Target, a carrier domain-containing protein from Hymenobacteraceae: MHSYTNRLRYDVACLISDLKHIETFQLLRKPQLEQHGLELLDVVDIILEVEKKYGVEITDDLPVFTIHDFAHIIEVQSLRQAS

Starting antibody Fv: VH: QVQLPESGPRLVKPSETLSLTCSVSGESISNSDHLWTWIRQHPGKGLEWIGNINSSGNTNYSPSLKTRLTISIDTSKNQFYLRLNSATAADTAVYYCARGATFDQAEFEEYIAIDVWGQGTTVTVSS VL: DIVMTQSPLSLPVTPGEPASISCRSSQSLLDSYGYTLLDWYLQKPGQSPQLLIYLALMRASGVPDRFSGSGSGTYFTLKISRVEAEDVGVYYCMQGLQYPPTFGQGTKVEIK

Backbone model:
Amino acid sequence: MHSYTNRLRYDVACLISDLKHIETFQLLRKPQLEQHGLELLDVVDIILEVEKKYGVEITDDLPVFTIHDFAHIIEVQSLRQAS
Amino acid sequence: QVQLPESGPRLVKPSETLSLTCSVSGESISNSDHLWTWIRQHPGKGLEWIGNINSSGNTNYSPSLKTRLTISIDTSKNQFYLRLNSATAADTAVYYCARGATFDQAEFEEYIAIDVWGQGTTVTVSS
Amino acid sequence: DIVMTQSPLSLPVTPGEPASISCRSSQSLLDSYGYTLLDWYLQKPGQSPQLLIYLALMRASGVPDRFSGSGSGTYFTLKISRVEAEDVGVYYCMQGLQYPPTFGQGTKVEIK
């Protein structure tokens, strides 16, 4: 079951791709956001869009260095919402 | 726009060396963590992976061809090369160069995709 | 080597109708990070192969949304929701998990 977590990673990659005009393929190969020339303000833009799309809260104490970090936050908060 | 034209002799005599060049345009071969790949297609058959090389010169070869096969790279010319020694009629095929992508810093070099293909060149091995 | 087996090998289609191609691998294509290293390629008549689907599920750039991939583990499916005349050609699955990467035998899709 690769299944829900990987779909979240793919969806986040697509979201960032649309927002920052980076090929989804490149984001999946290089999940560290800084490898794509994204700076702090770019990451803030991504945080806001993820919060909007998924209804999650990304507080400043949460790590957001990678696509996997975003997918993890979404997964954890989706479990809370389902309970 | 990345392009990968293949070039080289189209007729090779048996026992001679099959040699092909892939000229990469639209991207620097030295600035990439791509897998620069050779693939062939025998007449009326499917696709066969031959081998690859990365920008550092590290190679992987098909086990069935390994003893006859050399893949090399010249970053100053933005080219990579195929040499297949001791050619036989069984080496008659369309040869493609291609760009493979892998995960950055992955434990193993896996192919995520082969996202750019050359147009192919037919090589015939015949007397 | 991982053996990739496609079915069917020949698929006559009527434009406007759905089509489905399956691919089986001799072992799981799931890597240690949870990614499935399965691609689909289309080789149109007289052309080089082109990437359609990567990581089992992801459409390549410029690929119409009538193409979709599904499956995990050892069984994979490519679906075309409504076949168009331009979709004719030979479809190949490929595993990228282990060296040597290996292709299925191909499925020839043609208008009947």

The site spans a helical face of the target bearing Asn6, Arg7, Arg9 and Tyr10, a stretch from Phe25 through Leu28 and Arg29 to the loop residue Lys30, and His68. Initially, the heavy chain engages Phe25 to Lys30 and Gln35, while the light chain covers the Tyr10 face and also reaches Phe25 and Leu28.

Antibody residues carry the prefix H: (heavy) or L: (light) and are numbered sequentially along each chain; target residues have no prefix. All structures and effects on binding described here are computed, and none is a laboratory measurement. Each candidate is built on, and compared with, the template, the best design up to that point.

## Candidate 1

H:D33E lengthens a CDR-H1 aspartate that forms salt bridges with Arg29 and Lys30, and H:I112D puts an acid in place of a CDR-H3 isoleucine lying against Arg29. The pair ranks worse and is dropped. No reliable pose emerges, so the cause is unclear, but adding negative charge near these basic residues is evidently no guarantee of a gain.

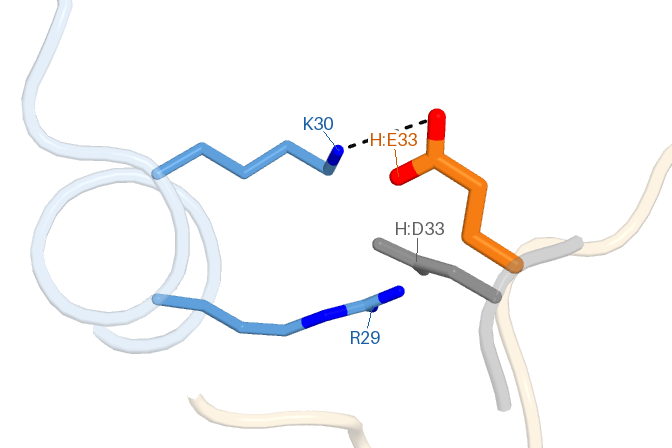
H:D33E beside Arg29 and Lys30, with the old side chain gray, the new one orange and target residues blue. In every panel, a dashed line is a polar contact in that particular model; the discussion ignores those that don't recur across predictions.

## Candidate 2

H:F103L replaces a CDR-H3 ring that rests on Leu28 and Arg29. The candidate outperforms in silico and becomes the template. H:Leu103 touches only Arg29, while L:Leu55 gains contact with Leu28 and L:Tyr35 loses contact with Tyr10. The smaller hydrophobic side chain may let the light chain settle differently, although the contacts do not clearly explain the gain.

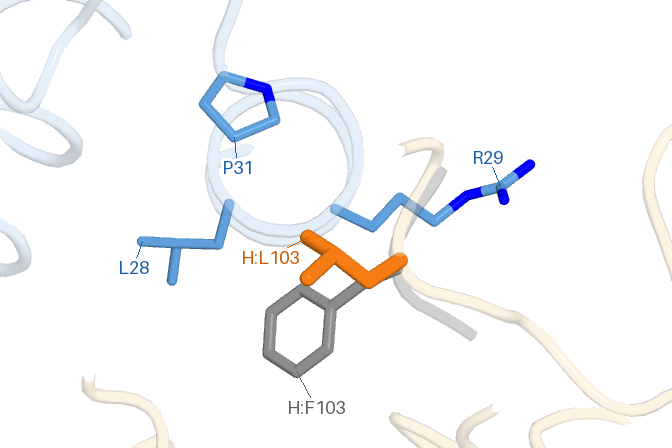
H:F103L with Leu28, Arg29 and Pro31.

## Candidate 3

H:D33E, at the aspartate bridging Arg29 and Lys30, is combined with H:D104S. H:Asp104 pairs its backbone with that of Arg29, leans on Lys30 and hydrogen-bonds to Gln35. The combination is predicted to be strongly deleterious and is discarded. The complex cannot be modelled with confidence; disturbing both acids around Lys30 at once is a plausible cause.

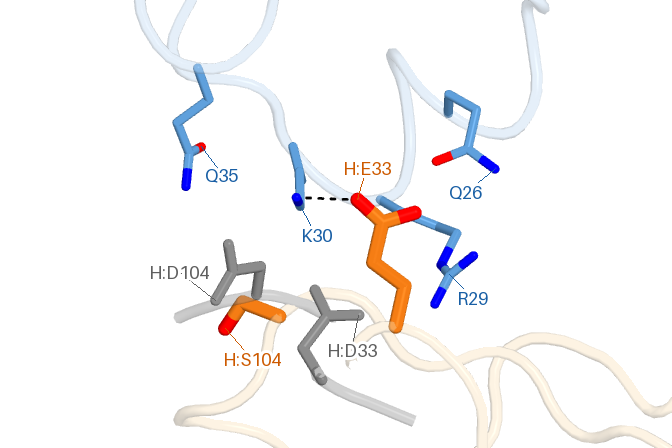
H:D33E and H:D104S near Arg29, Lys30 and Gln35.

## Candidate 4

H:L103E introduces charge at a leucine touching Arg29. L:L55A trims a CDR-L2 leucine that contacts Tyr10 and Leu28 and makes a backbone hydrogen bond to Tyr10. This candidate ranks far worse, leaving the template in place. Its pose is uncertain, but both swaps remove nonpolar surface around Leu28 and Arg29, which may be costly.

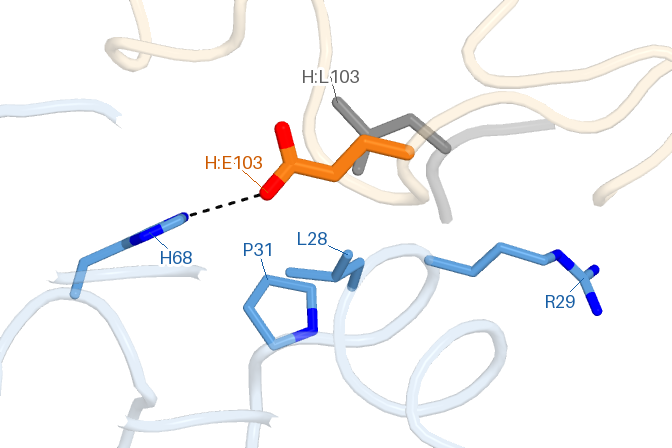
H:L103E with Leu28, Arg29, Pro31 and His68.

## Candidate 5

H:A113Q enlarges an alanine against Phe25, and L:L30V shortens a leucine touching His2. L:Y33F alters a tyrosine that contacts His68 and bonds to Arg9 through its backbone. L:Y54F removes the hydroxyl from a framework tyrosine that lies against Phe25 and Leu28 and hydrogen-bonds to the Phe25 backbone.

The set is expected to hurt severely and is rejected. Without a dependable pose, crowding at Phe25 and loss of the L:Tyr54 hydrogen bond are only possible explanations.

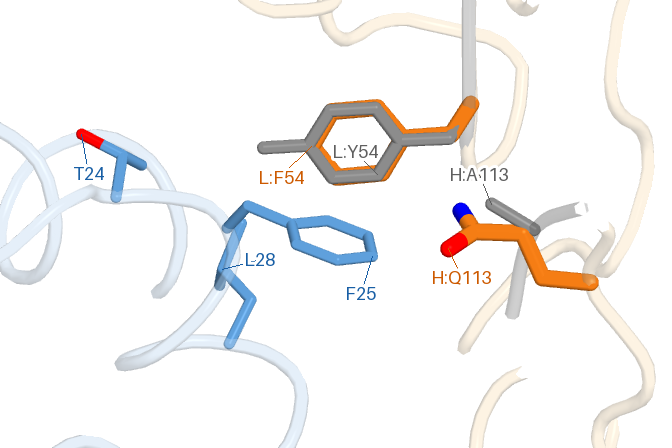
L:Y54F and H:A113Q near Thr24, Phe25 and Leu28, with the variant overlaid on the template's pose.

## Candidate 6

L:A60F places a ring at a CDR-L2 alanine that has no consistent target contact. The swap is predicted to be beneficial and is carried forward. L:Phe60 reaches Phe25, probably burying more of that hydrophobic ring from a previously unused position.

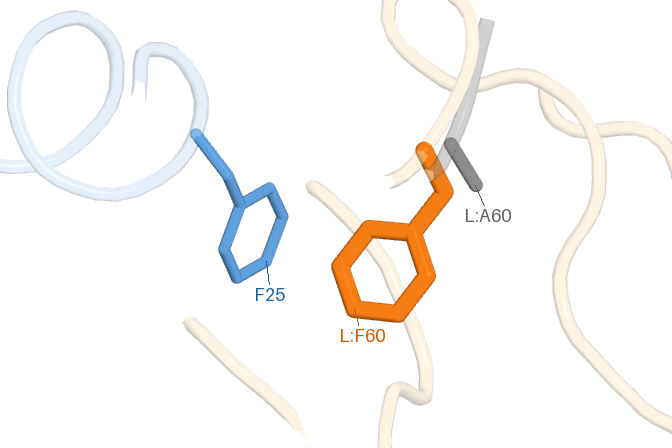
L:A60F beside Phe25.

## Candidate 7

H:H34Y replaces a histidine hydrogen-bonded to Arg29, and H:L103F restores the original ring where leucine touches Arg29. L:Y33D changes the tyrosine whose backbone bonds to Arg9, and L:L57E changes a leucine resting on Tyr10. Together they rank better, and all four enter the template.

L:Glu57 keeps the Tyr10 contact and adds a salt bridge to Arg7, while L:Asp33 preserves the backbone bond. H:Tyr34 lies against Arg29, H:Phe103 regains Leu28 and L:Tyr35 recovers Tyr10. Among the losses, L:Leu55 leaves Leu28, and H:Asp33 trades its Arg29 salt bridge for a backbone hydrogen bond. Better charge matching on the arginine-bearing helix may contribute, but no swap can be credited individually.

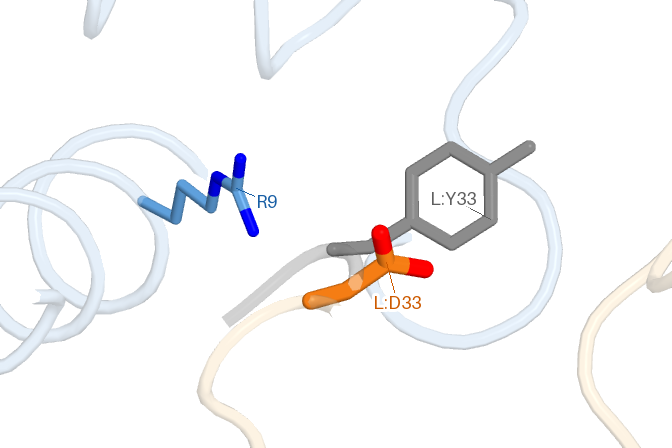
L:Y33D beside Arg9.

## Candidate 8

L:L37A in CDR-L1 and L:Q98H in CDR-L3 change residues with no stable target contact. The pair is expected to help, and both swaps are kept.

Neither new residue engages the target steadily. Elsewhere, H:Tyr34 gains a hydrogen bond to Arg29, H:Phe103 reaches Phe25, and H:Asp104 exchanges its Gln35 bond for a Lys30 salt bridge. H:Ile112 loses Arg29 and L:Leu55 loses Tyr10. The effect appears indirect, perhaps through a repositioning of the loops.

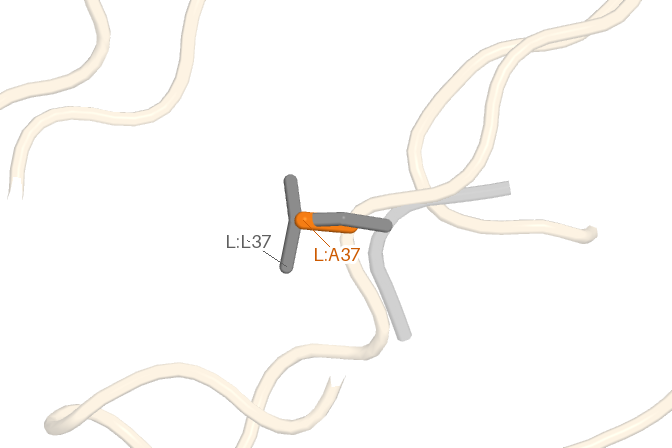
L:L37A, with no target residue close enough to draw.

## Candidate 9

H:Y34E replaces the tyrosine that both contacts and hydrogen-bonds to Arg29. L:M58Y puts a ring in place of a methionine touching Tyr10 and Leu28. The candidate underperforms in silico and is set aside.

H:Glu34 forms a salt bridge with Arg29, and L:Tyr58 keeps both of the methionine's partners. However, L:Asp33 loses its bond to Arg9, and L:Tyr35 loses Arg9 and Tyr10. The new charge pair may not compensate for the missing ring, or the bulkier L:Tyr58 may push CDR-L1 off the helix.

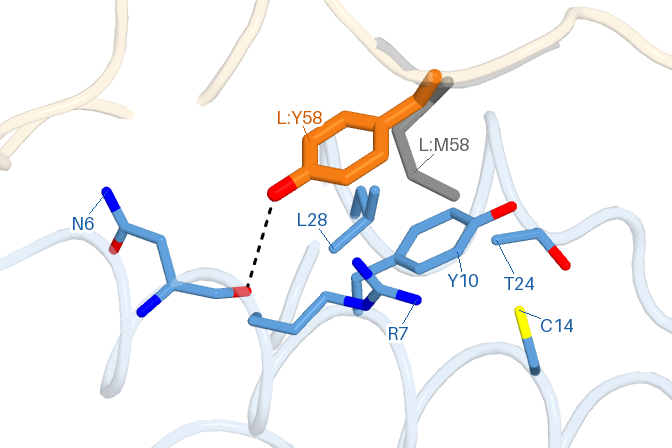
L:M58Y among Asn6, Arg7, Tyr10, Cys14, Thr24 and Leu28.

## Candidate 10

H:D33N and H:D104F neutralize the two aspartates that form salt bridges with Lys30 and backbone bonds with Arg29. L:F60R replaces the ring against Phe25, and L:S61G removes a side chain that only grazes Glu23. The result ranks worse, so the template stands.

The backbone bonds survive, but both Lys30 salt bridges disappear. L:Arg60 still touches Phe25 and pairs with Glu23, which may be too little to offset the lost charges at Lys30.

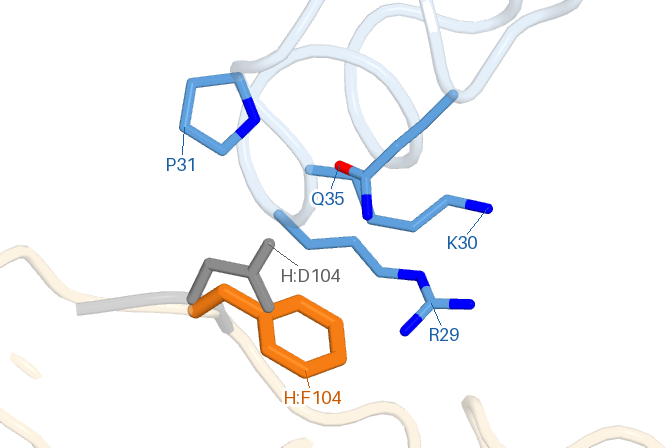
H:D104F with Arg29, Lys30, Pro31 and Gln35.

## Candidate 11

H:T102S changes a threonine whose backbone bonds to Arg29, and H:D104S shortens the aspartate holding Arg29 and Lys30. H:D115L and L:F60Y alter two residues that contact Phe25. The combination is predicted to be deleterious and is not retained.

H:Ser102, H:Leu115 and L:Tyr60 keep their predecessors' contacts, but H:Ser104 merely brushes Arg29, giving up the backbone pairing and the Lys30 salt bridge. H:Tyr34 also shifts its hydrogen bond from Arg29 to Gln26, and L:Leu51 leaves Phe25. A loosened hold on Arg29 and Lys30 is the likeliest explanation.

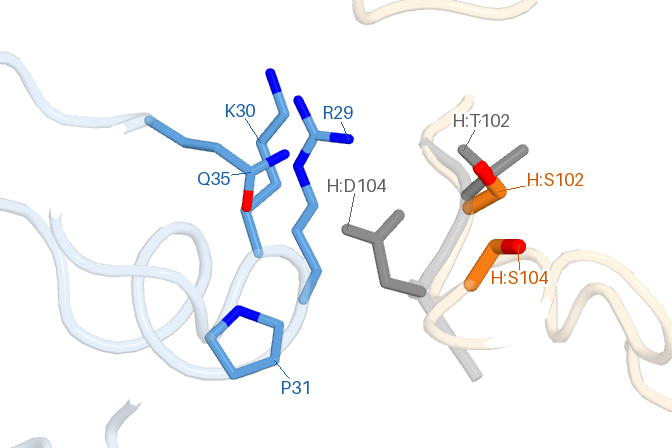
H:D104S and H:T102S with Arg29, Lys30, Pro31 and Gln35.

## Candidate 12

H:T102I replaces the threonine bonded to Arg29 through its backbone, while L:T36N changes a CDR-L1 residue without a lasting target contact. The pair is predicted to be neutral, and the template is unchanged. H:Ile102 keeps the bond, which needs no particular side chain, and L:Asn36 adds no steady contact.

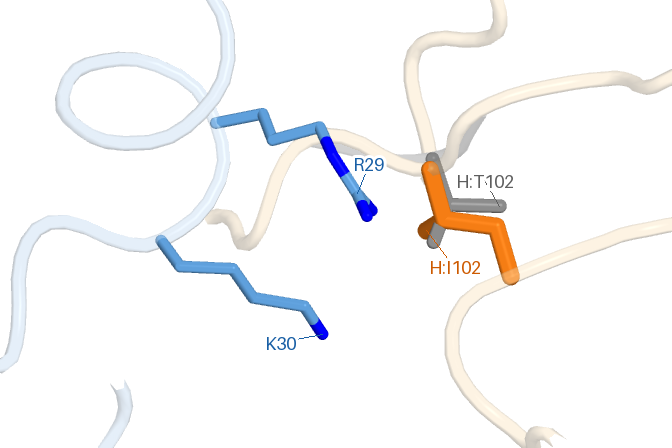
H:T102I near Arg29 and Lys30.

## Candidate 13

H:F103V shrinks the ring that spans Phe25, Leu28 and Arg29. L:Y54V shrinks the tyrosine that contacts Phe25 and Leu28 and bonds to the Phe25 backbone. The candidate underperforms by a wide margin in silico and is dropped.

H:Val103 retains only Arg29, and L:Val54 retains Phe25 without the hydrogen bond. L:Tyr35 loses Tyr10, L:Leu55 loses Leu28 and the L:Glu57 salt bridge to Arg7 breaks. Two short, branched side chains probably leave the hydrophobic center underfilled, unsettling its neighbors.

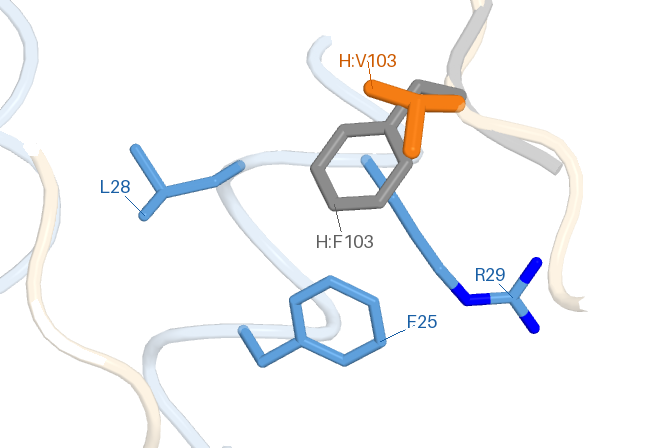
H:F103V with Phe25, Leu28 and Arg29.

## Candidate 14

H:T102I is tested alone, at the threonine whose backbone bonds to Arg29. It ranks about level with the template and is not adopted. The bond again persists, suggesting that the threonine hydroxyl is dispensable.

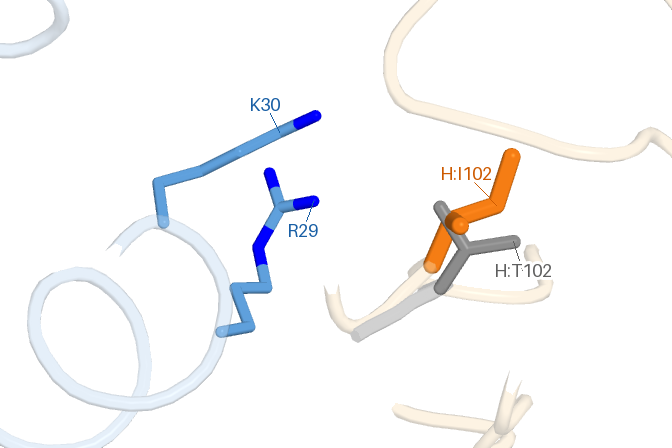
H:T102I as a single swap, beside Arg29 and Lys30.

## Candidate 15

L:D31S removes a CDR-L1 charge that makes no regular contact with the target. It is expected neither to help nor to hurt, and the template remains. L:Ser31 likewise has no steady partner, and a regained contact between L:Leu55 and Tyr10 appears to matter little.

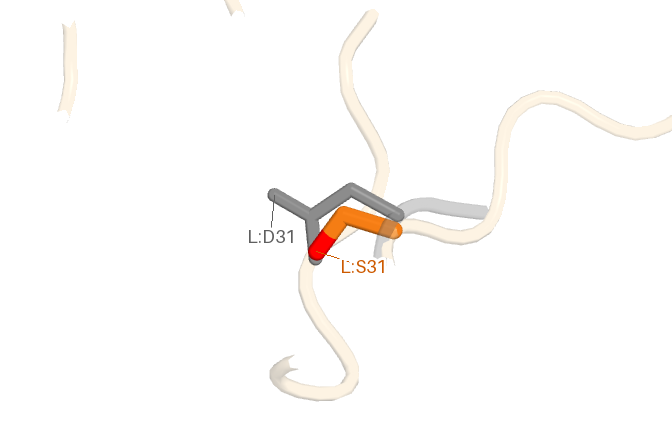
L:D31S, with no target residue near enough to show.

## Candidate 16

H:T102D adds an acid at the position whose backbone bonds to Arg29, and H:F103Q replaces the ring spanning Phe25, Leu28 and Arg29. H:A113E enlarges the alanine against Phe25, and L:Y54I replaces the tyrosine that holds Phe25 and Leu28. The set ranks much worse and is rejected. No trustworthy pose is obtained; losing two rings while adding polar groups around a hydrophobic patch is a reasonable, unconfirmed explanation.

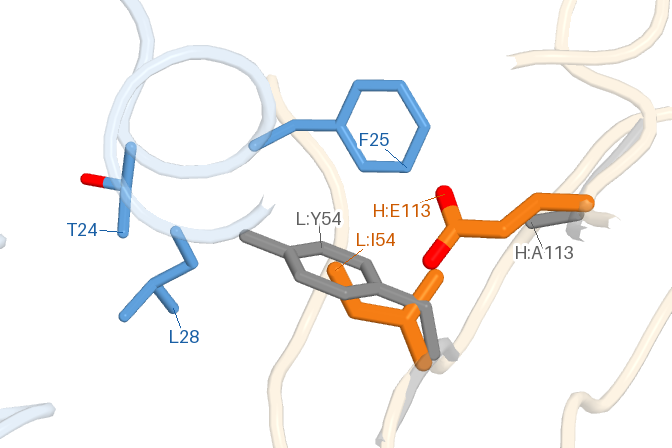
L:Y54I and H:A113E near Thr24, Phe25 and Leu28, with the variant superimposed on the template's pose.

## Final design

The best design overall is candidate 8: VH: QVQLPESGPRLVKPSETLSLTCSVSGESISNSDYLWTWIRQHPGKGLEWIGNINSSGNTNYSPSLKTRLTISIDTSKNQFYLRLNSATAADTAVYYCARGATFDQAEFEEYIAIDVWGQGTTVTVSS VL: DIVMTQSPLSLPVTPGEPASISCRSSQSLLDSDGYTALDWYLQKPGQSPQLLIYLAEMRFSGVPDRFSGSGSGTYFTLKISRVEAEDVGVYYCMQGLHYPPTFGQGTKVEIK

It differs from the start by H:H34Y, L:Y33D, L:L37A, L:L57E, L:A60F and L:Q98H, with H:103 back at phenylalanine. It ranks far better than the starting antibody, and its interface is modelled with confidence.

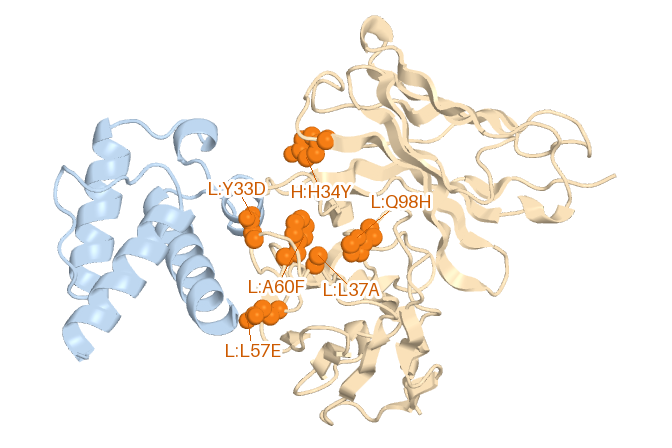
The final complex, with the target pale blue, the antibody pale orange and side chains that differ from the start as orange spheres.

## What the target wants

The predictions favor a hydrophobic cover over Phe25 and Leu28, supplied by L:Tyr54, L:Leu55, L:Met58, L:Phe60 and phenylalanine or leucine at H:103, with a small H:Ala113 alongside. Adding L:Phe60 is the clearest isolated gain in contact. Every candidate that changes L:Tyr54 or enlarges H:Ala113 ranks far worse, though always with other swaps present.

At Arg29 and Lys30, the models favor H:Tyr34 against the arginine, aspartates at H:33 and H:104 for the lysine, and backbone hydrogen bonds from H:33, H:102 and H:104. H:102 tolerates isoleucine. On the Tyr10 helix, the preferred design has L:Glu57 paired with Arg7, L:Tyr35 spread across Asn6, Arg9, Tyr10 and His68, and backbone bonds from L:Asp33 and L:Gly34.

Judging mostly from combined swaps, the predictions argue against valine or polar residues at H:103, stripping nonpolar bulk from around Phe25 and Leu28, altering the two aspartates at Lys30, and trading existing nonpolar contacts near Arg29 for extra negative charge.